The target was a DUF2622 domain-containing protein from Morganellaceae, possibly just one domain of it: FLMTQYAVRVELYNADYDDYDDLHKKMSGILMNRYVTYGDGSKLDLPNGTYVGNSHLTTEQLRDEVRRISKPLSLTKDASVIVFAISDWAAFLYQSK

The starting binder was a 124-residue nanobody: QVQLQESGGGLVQTGGSLRLSCKASGRTFDIAVMAWSRQAPGKQREFVASIFLISGSTYYSGSVKGRFTVSRDNAKETVYLQMNDLKPEDSAVYYCAAELATDTFRVSDDNIYWGRGTQVTVSS

The predicted pose of the binder on its target:
Amino acid sequence: FLMTQYAVRVELYNADYDDYDDLHKKMSGILMNRYVTYGDGSKLDLPNGTYVGNSHLTTEQLRDEVRRISKPLSLTKDASVIVFAISDWAAFLYQSK
Amino acid sequence: QVQLQESGGGLVQTGGSLRLSCKASGRTFDIAVMAWSRQAPGKQREFVASIFLISGSTYYSGSVKGRFTVSRDNAKETVYLQMNDLKPEDSAVYYCAAELATDTFRVSDDNIYWGRGTQVTVSS
Repeated sequence: FLMTQYAVRVELYNADYDDYDDLHKKMSGILMNRYVTYGDGSKLDLPNGTYVGNSHLTTEQLRDEVRRISKPLSLTKDASVIVFAISDWAAFLYQSK
Repeated sequence: QVQLQESGGGLVQTGGSLRLSCKASGRTFDIAVMAWSRQAPGKQREFVASIFLISGSTYYSGSVKGRFTVSRDNAKETVYLQMNDLKPEDSAVYYCAAELATDTFRVSDDNIYWGRGTQVTVSS
């Protein structure tokens, strides 16, 4: 596999907490997680609607898969989705749990 | 951890069909993606098709789209590659791969397992 590192930002419209919880679970099923894991094993949460991961998909394929996942969760209009292929990142984040 | 065994390769004439199978064993619960790649002599290994196990979504390289279909059998933890309208350029060793779900964010193949491969030869 040729793997690319991605960041993904999703906005759902007129969605409730359960819709976002569903989004997080479905995104993890395509290896896009709402957190980063540091070397000590700690997981730190990304800002709302932000996901990172590695994928063999192209940028366009990943965008389309994320759109398909998010479409039933966004009510007043289809979700906004953007995908970035990234080479590096830095963050100040808070621990998950 | 995960072992992958391909089967179903062989010799087939141009225009023919083959069905490859890949059976996963071991820690199969964590598998998120199963995929097929192929390598012809003197060429780099290339992506053929993939399936996301939770969503069922499938993806194909441009060279095989419309001719090949990837699918899975949940009861047996097996994925298939149905190859139709085979051409001599499809001749290669076909490898099954599995990508485990991981919470680490780094470019690595630590979470990717490969099978031993199965030969497909398409004659004129």

The site combined target helices (Ser28 to Ile30, Gln61, Glu65, Arg68), strands (Gln5, Val52 to Asn54) and loops (including Phe1, Leu31, Asn33 to Thr37, His56, Leu57 and Trp89). Numbering is sequential along each chain, with no antibody scheme. All structures and binding effects here were computed, and none was measured in a lab. The starting nanobody, the first parent sequence, could not be placed reliably on the target.

In round one, once F52I, I54P and S57N were introduced into CDR2, the nanobody became a weaker predicted binder. Neither version docked convincingly, so no contacts explained the drop, and the mutations could not be judged separately.

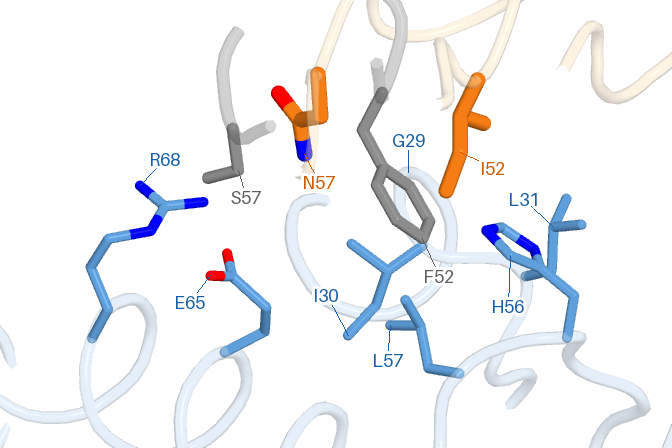
F52I and S57N near target Ile30, His56, Leu57 and Glu65, with old side chains gray, new ones orange and target residues blue. Each close-up shows one of several predicted models, with close polar atoms joined by dashes; the discussion ignores those that don't recur across predictions.

If D103R was introduced into CDR3, binding was expected to weaken. This reversed a charge, but without a trustworthy complex on either side, the cause stayed open.

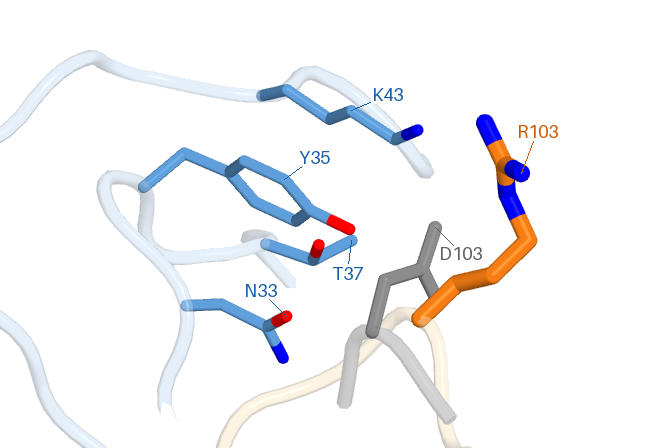
D103R with target Asn33, Tyr35, Thr37 and Lys43.

The thing to know about Y59T was that it weakened the predicted interaction. A large CDR2 aromatic became a short polar residue, again with no dependable pose to interpret. The starting design remained the parent sequence.

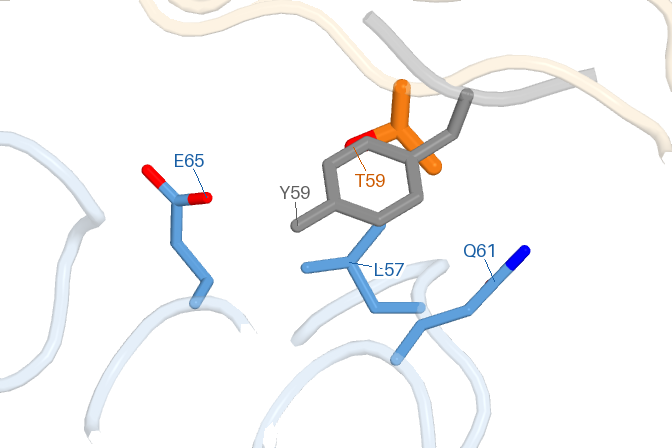
Y59T with target Leu57, Gln61 and Glu65.

Once F105Y was introduced into CDR3, the nanobody was modelled as a far tighter binder. A defined pose appeared, with Tyr105 nestled against target Asn33, Val36, Val52, Gly53 and Trp89. It hydrogen-bonded to target Gln5, and its backbone paired with that of Tyr35 and Thr37. The only addition was a hydroxyl, which plausibly helped seat the ring in this partly polar pocket. This variant became the parent sequence.

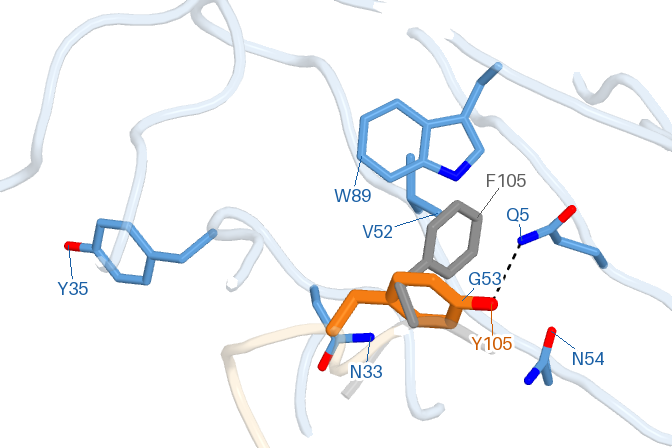
F105Y with target Gln5, Asn33, Tyr35, Val52, Asn54 and Trp89.

If T102S was then introduced into CDR3, predicted binding weakened sharply. Thr102 had only grazed target Ser28 and Asn33, and serine still brushed Asn33. So small a contact change did not explain the loss, though threonine's branching may have helped shape the loop.

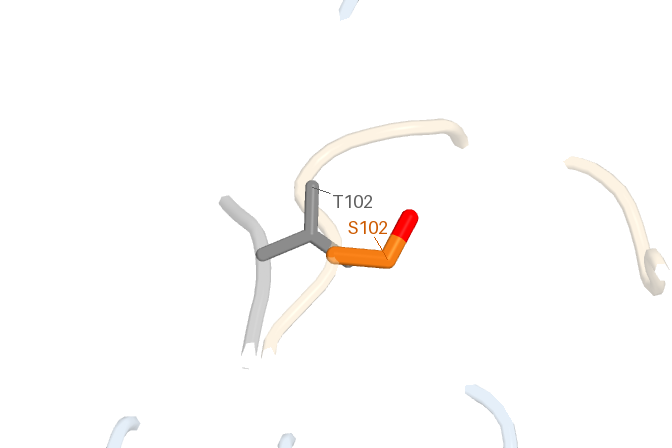
T102S, with the old binder laid onto the new pose and no target residue close enough to draw.

The thing to know about S57T was that it greatly weakened the computed interaction. Ser57 in CDR2 had hydrogen-bonded to target Glu65, whereas the threonine variant had no reliable placement. Both residues carry a hydroxyl, so the extra methyl may have crowded the helix or disturbed the loop.

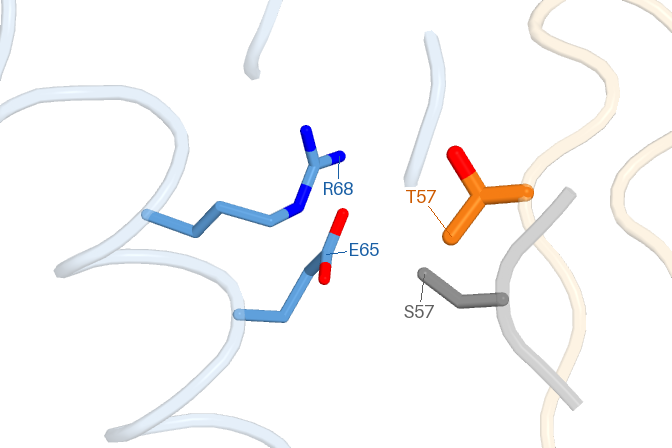
S57T with target Glu65 and Arg68.

Once S50E, S55Y and L100V were introduced together, the nanobody became a weaker binder in the model. In CDR2, Glu50 kept serine's hydrogen bond to target His56 but not its snug fit, and Tyr55 reached Ile69 where serine had skimmed Glu65 and Arg68. In CDR3, Val100 remained at the fringe of target Leu31. The binder's Phe52 also left His56, so looser packing there may have outweighed the new contacts.

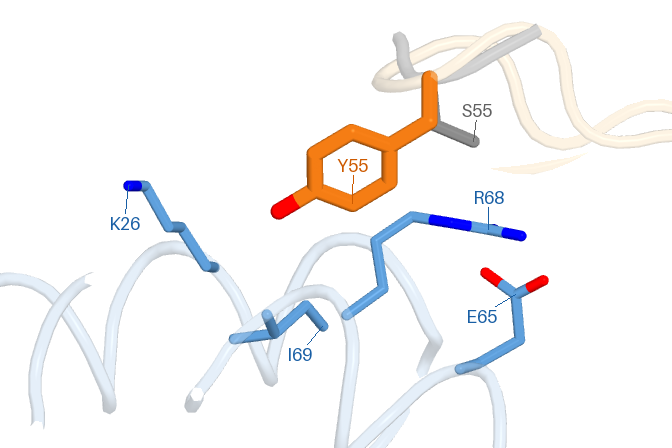
S55Y with target Lys26, Glu65, Arg68 and Ile69.

If Y105L was introduced, binding was predicted to weaken. Leucine still lay against target Val36, Val52 and Trp89, and its backbone hydrogen-bonded to Gln5 and Asn54. However, the backbone pairing with target Tyr35 and Thr37 disappeared, as did that of the binder's Asp103 with Arg34 and Tyr35. Leucine apparently filled part of the pocket without holding CDR3 in register. The contacts did not explain why it supported a pose when phenylalanine had not.

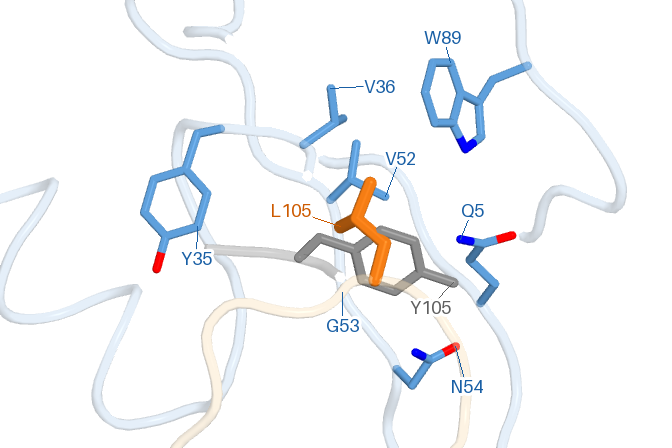
Y105L with target Gln5, Tyr35, Val36, Val52 and Trp89.

The thing to know about F52Y, A101G and T104Q was that together they greatly weakened the modelled interaction. Phe52 had rested on target Ile30, His56 and Leu57, Ala101 had lightly met Ser28 and Leu31, and Thr104 had lain along Tyr35 and Val36. Afterwards no credible pose remained. A hydroxyl on a greasy patch, a floppier CDR3 or a longer polar side chain could each have contributed. The F105Y design stayed the parent sequence.

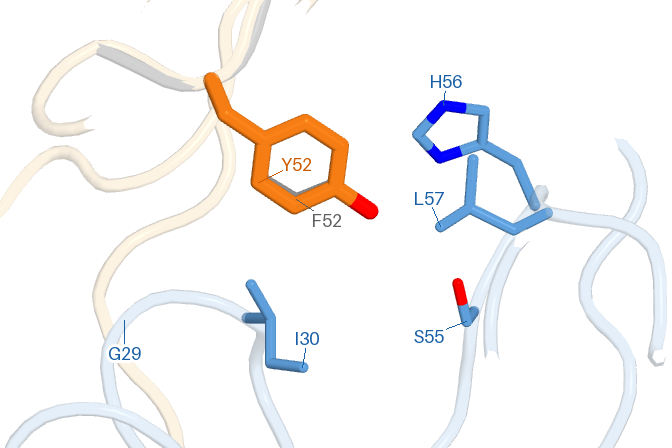
F52Y with target Ile30, His56 and Leu57, the variant laid onto the earlier design's pose.

Once D30R, E99M and D110S were introduced, the nanobody became a far tighter predicted binder. Glu99 in CDR3 had contacted target Leu31, while methionine spanned Phe1, Leu31 and His56. A flexible nonpolar chain probably suited that patch better than a carboxylate. The backbone of the binder's Thr102 also gained a hydrogen bond to target Ser28. Positions 30 (CDR1) and 110 (CDR3) had no lasting contacts before or after, but their charges changed too, so Met99 could not take sole credit. All three mutations entered the parent sequence.

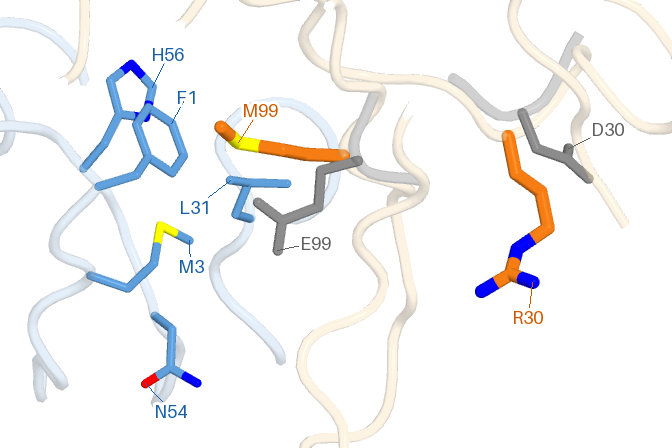
E99M and D30R with target Phe1, Met3, Leu31 and His56.

If S57F was introduced into this new parent sequence, binding was expected to weaken substantially. The ring found target Ile30, Arg68 and Ile69, but serine's hydrogen bond to Glu65 went. The pose shifted, and the binder's framework Arg45 lost its backbone pairing with target Phe1. Together with the threonine result, this suggested a position needing a very small polar residue.

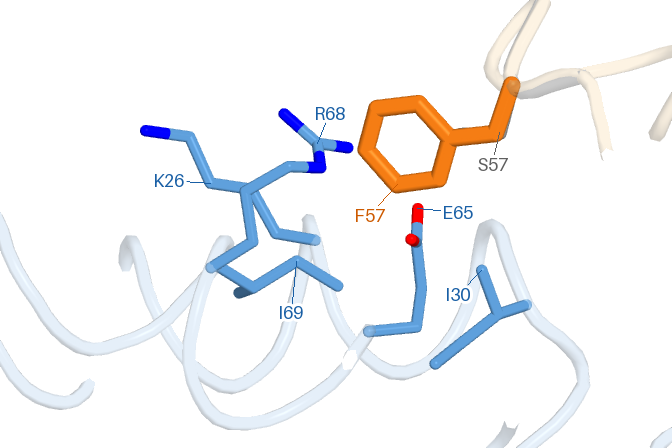
S57F with target Ile30, Glu65, Arg68 and Ile69, the old binder laid onto the new pose.

The thing to know about Y59Q, L100V and T102G was that the combination greatly weakened predicted binding. Tyr59 had covered target Leu57, Gln61 and Glu65 and hydrogen-bonded to Glu65, while glutamine retained only Leu57. Val100, like leucine, hardly reached target Leu31. Gly102 lacked the backbone bond to target Ser28, and the binder's Asp103 came unpaired from Arg34 and Tyr35. Both CDR2 and CDR3 seemed to suffer, in unknown proportions.

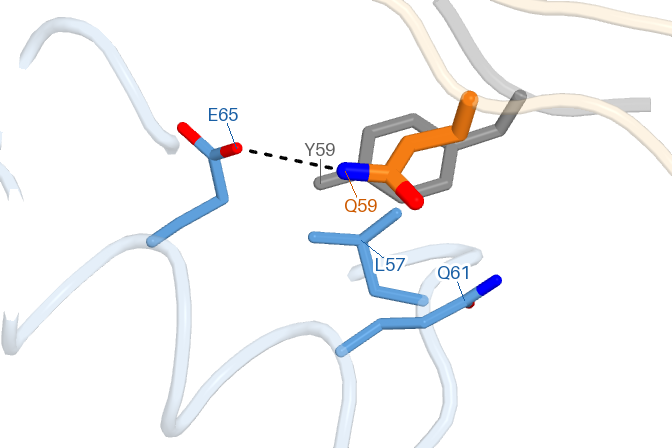
Y59Q with target Leu57, Gln61 and Glu65.

Once A32N was introduced into CDR1, the nanobody was computed to be a much weaker binder. Alanine had sat against target Gly29, and asparagine added contact with Leu31 and a hydrogen bond to the Ser28 backbone. Yet the binder's Thr102 lost its own bond to Ser28, and Asp103 lost its backbone pairing. The larger residue probably gained local contacts by displacing CDR3.

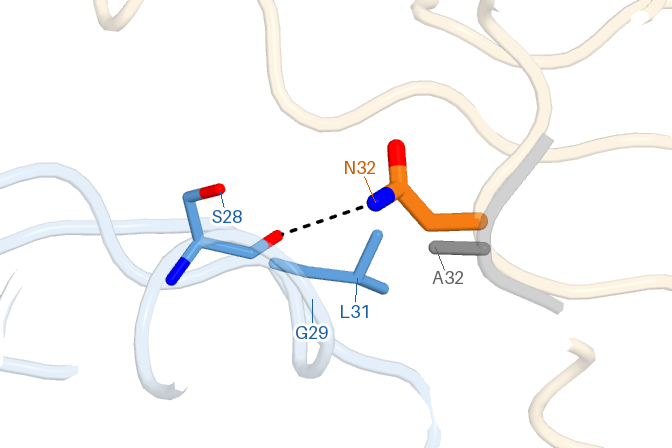
A32N with target Ser28, Gly29 and Leu31.

If T102Q, D103H and Y105N were introduced together, modelled binding weakened drastically. The backbone bond at position 102 moved from target Ser28 to Asn33. His103 made only glancing contacts, giving up aspartate's backbone pairing and salt bridge to target Lys43. Asn105 kept only Val36 from tyrosine's pocket. CDR3 appeared to have lost much of its grip, though no mutation was isolated.

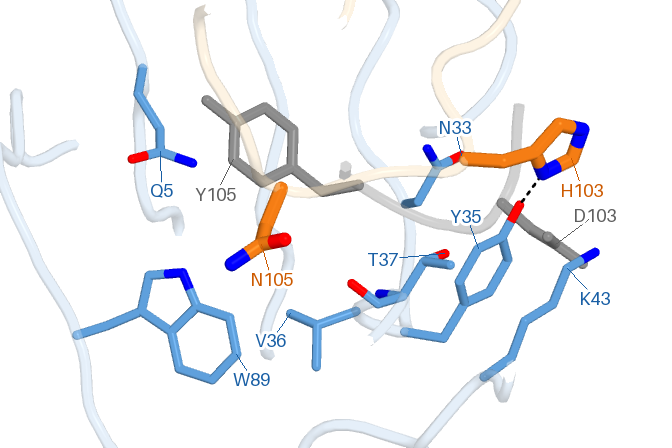
Y105N and D103H with target Gln5, Tyr35, Val36, Lys43 and Trp89, the old binder laid onto the new pose.

The thing to know about Y105H was that it severely weakened the predicted interaction. Histidine lay against target Tyr38 and Trp89, without tyrosine's hydrogen bonds to Gln5 and Asn54 or its backbone pairing with Tyr35 and Thr37. A polar ring was evidently not enough, perhaps because this one was too short to bridge the pocket.

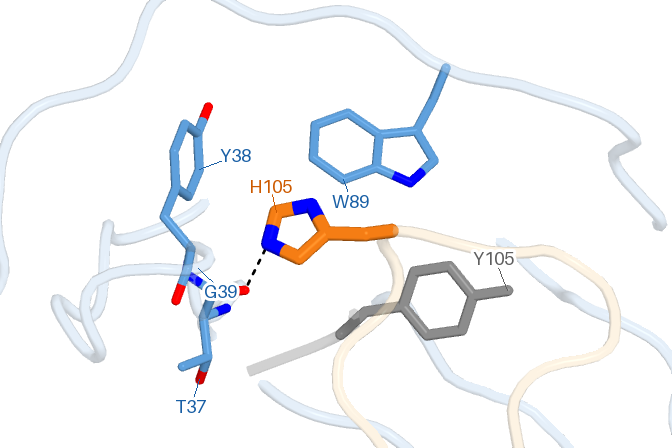
Y105H with target Thr37, Tyr38, Gly39 and Trp89, the old binder laid onto the new pose.

Once A32K, Y105L and D109R were introduced, the nanobody became a weaker predicted binder. Lys32 added target Leu31 to alanine's Gly29 contact, Leu105 kept only Trp89, and Arg109 in CDR3 lost aspartate's faint contact with Asn54. The binder's Thr102 and Asp103 again lost their backbone bonds. This echoed earlier changes at 32 and 105, although the contacts did not explain why the penalty was milder than for A32N alone.

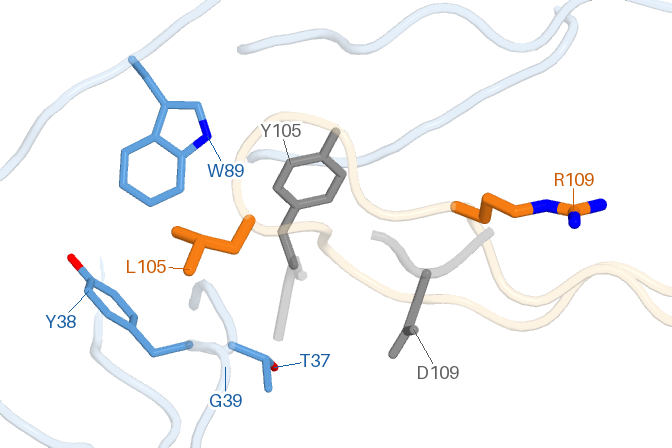
Y105L and D109R with target Thr37, Tyr38, Gly39 and Trp89, the old binder laid onto the new pose.

The best design overall carried F105Y, D30R, E99M and D110S, with a confidently modelled interface and far better predicted binding than the start: QVQLQESGGGLVQTGGSLRLSCKASGRTFRIAVMAWSRQAPGKQREFVASIFLISGSTYYSGSVKGRFTVSRDNAKETVYLQMNDLKPEDSAVYYCAAMLATDTYRVSDSNIYWGRGTQVTVSS

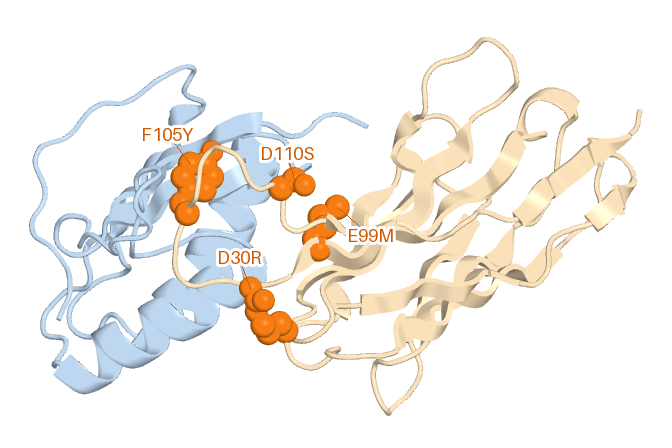
The whole final complex, with the target pale blue, the binder pale orange and side chains that differ from the start as orange spheres.

For this target, the predictions favored a CDR3 paired backbone to backbone with target Arg34, Tyr35 and Thr37. Its anchor was Tyr105, whose ring met Val36, Val52 and Trp89 while the residue hydrogen-bonded to Gln5 and Asn54. Beside it, the preferred binder kept threonines at 102 and 104, and an acidic Asp103 facing target Lys43.

Around target Phe1, Ile30, Leu31, His56 and Leu57, the favored design offered mostly nonpolar side chains: Met99, Val33, Phe52 and framework Phe47 and Trp114, with a small Ser50 hydrogen-bonding to His56. Target Glu65 was met by hydroxyls from Ser57 and Tyr59.

The predictions argued against replacing Tyr105, enlarging Ala32 or Ser57, or trimming Thr102. New local contacts were repeatedly a poor trade when CDR3 lost its backbone pairing with the target.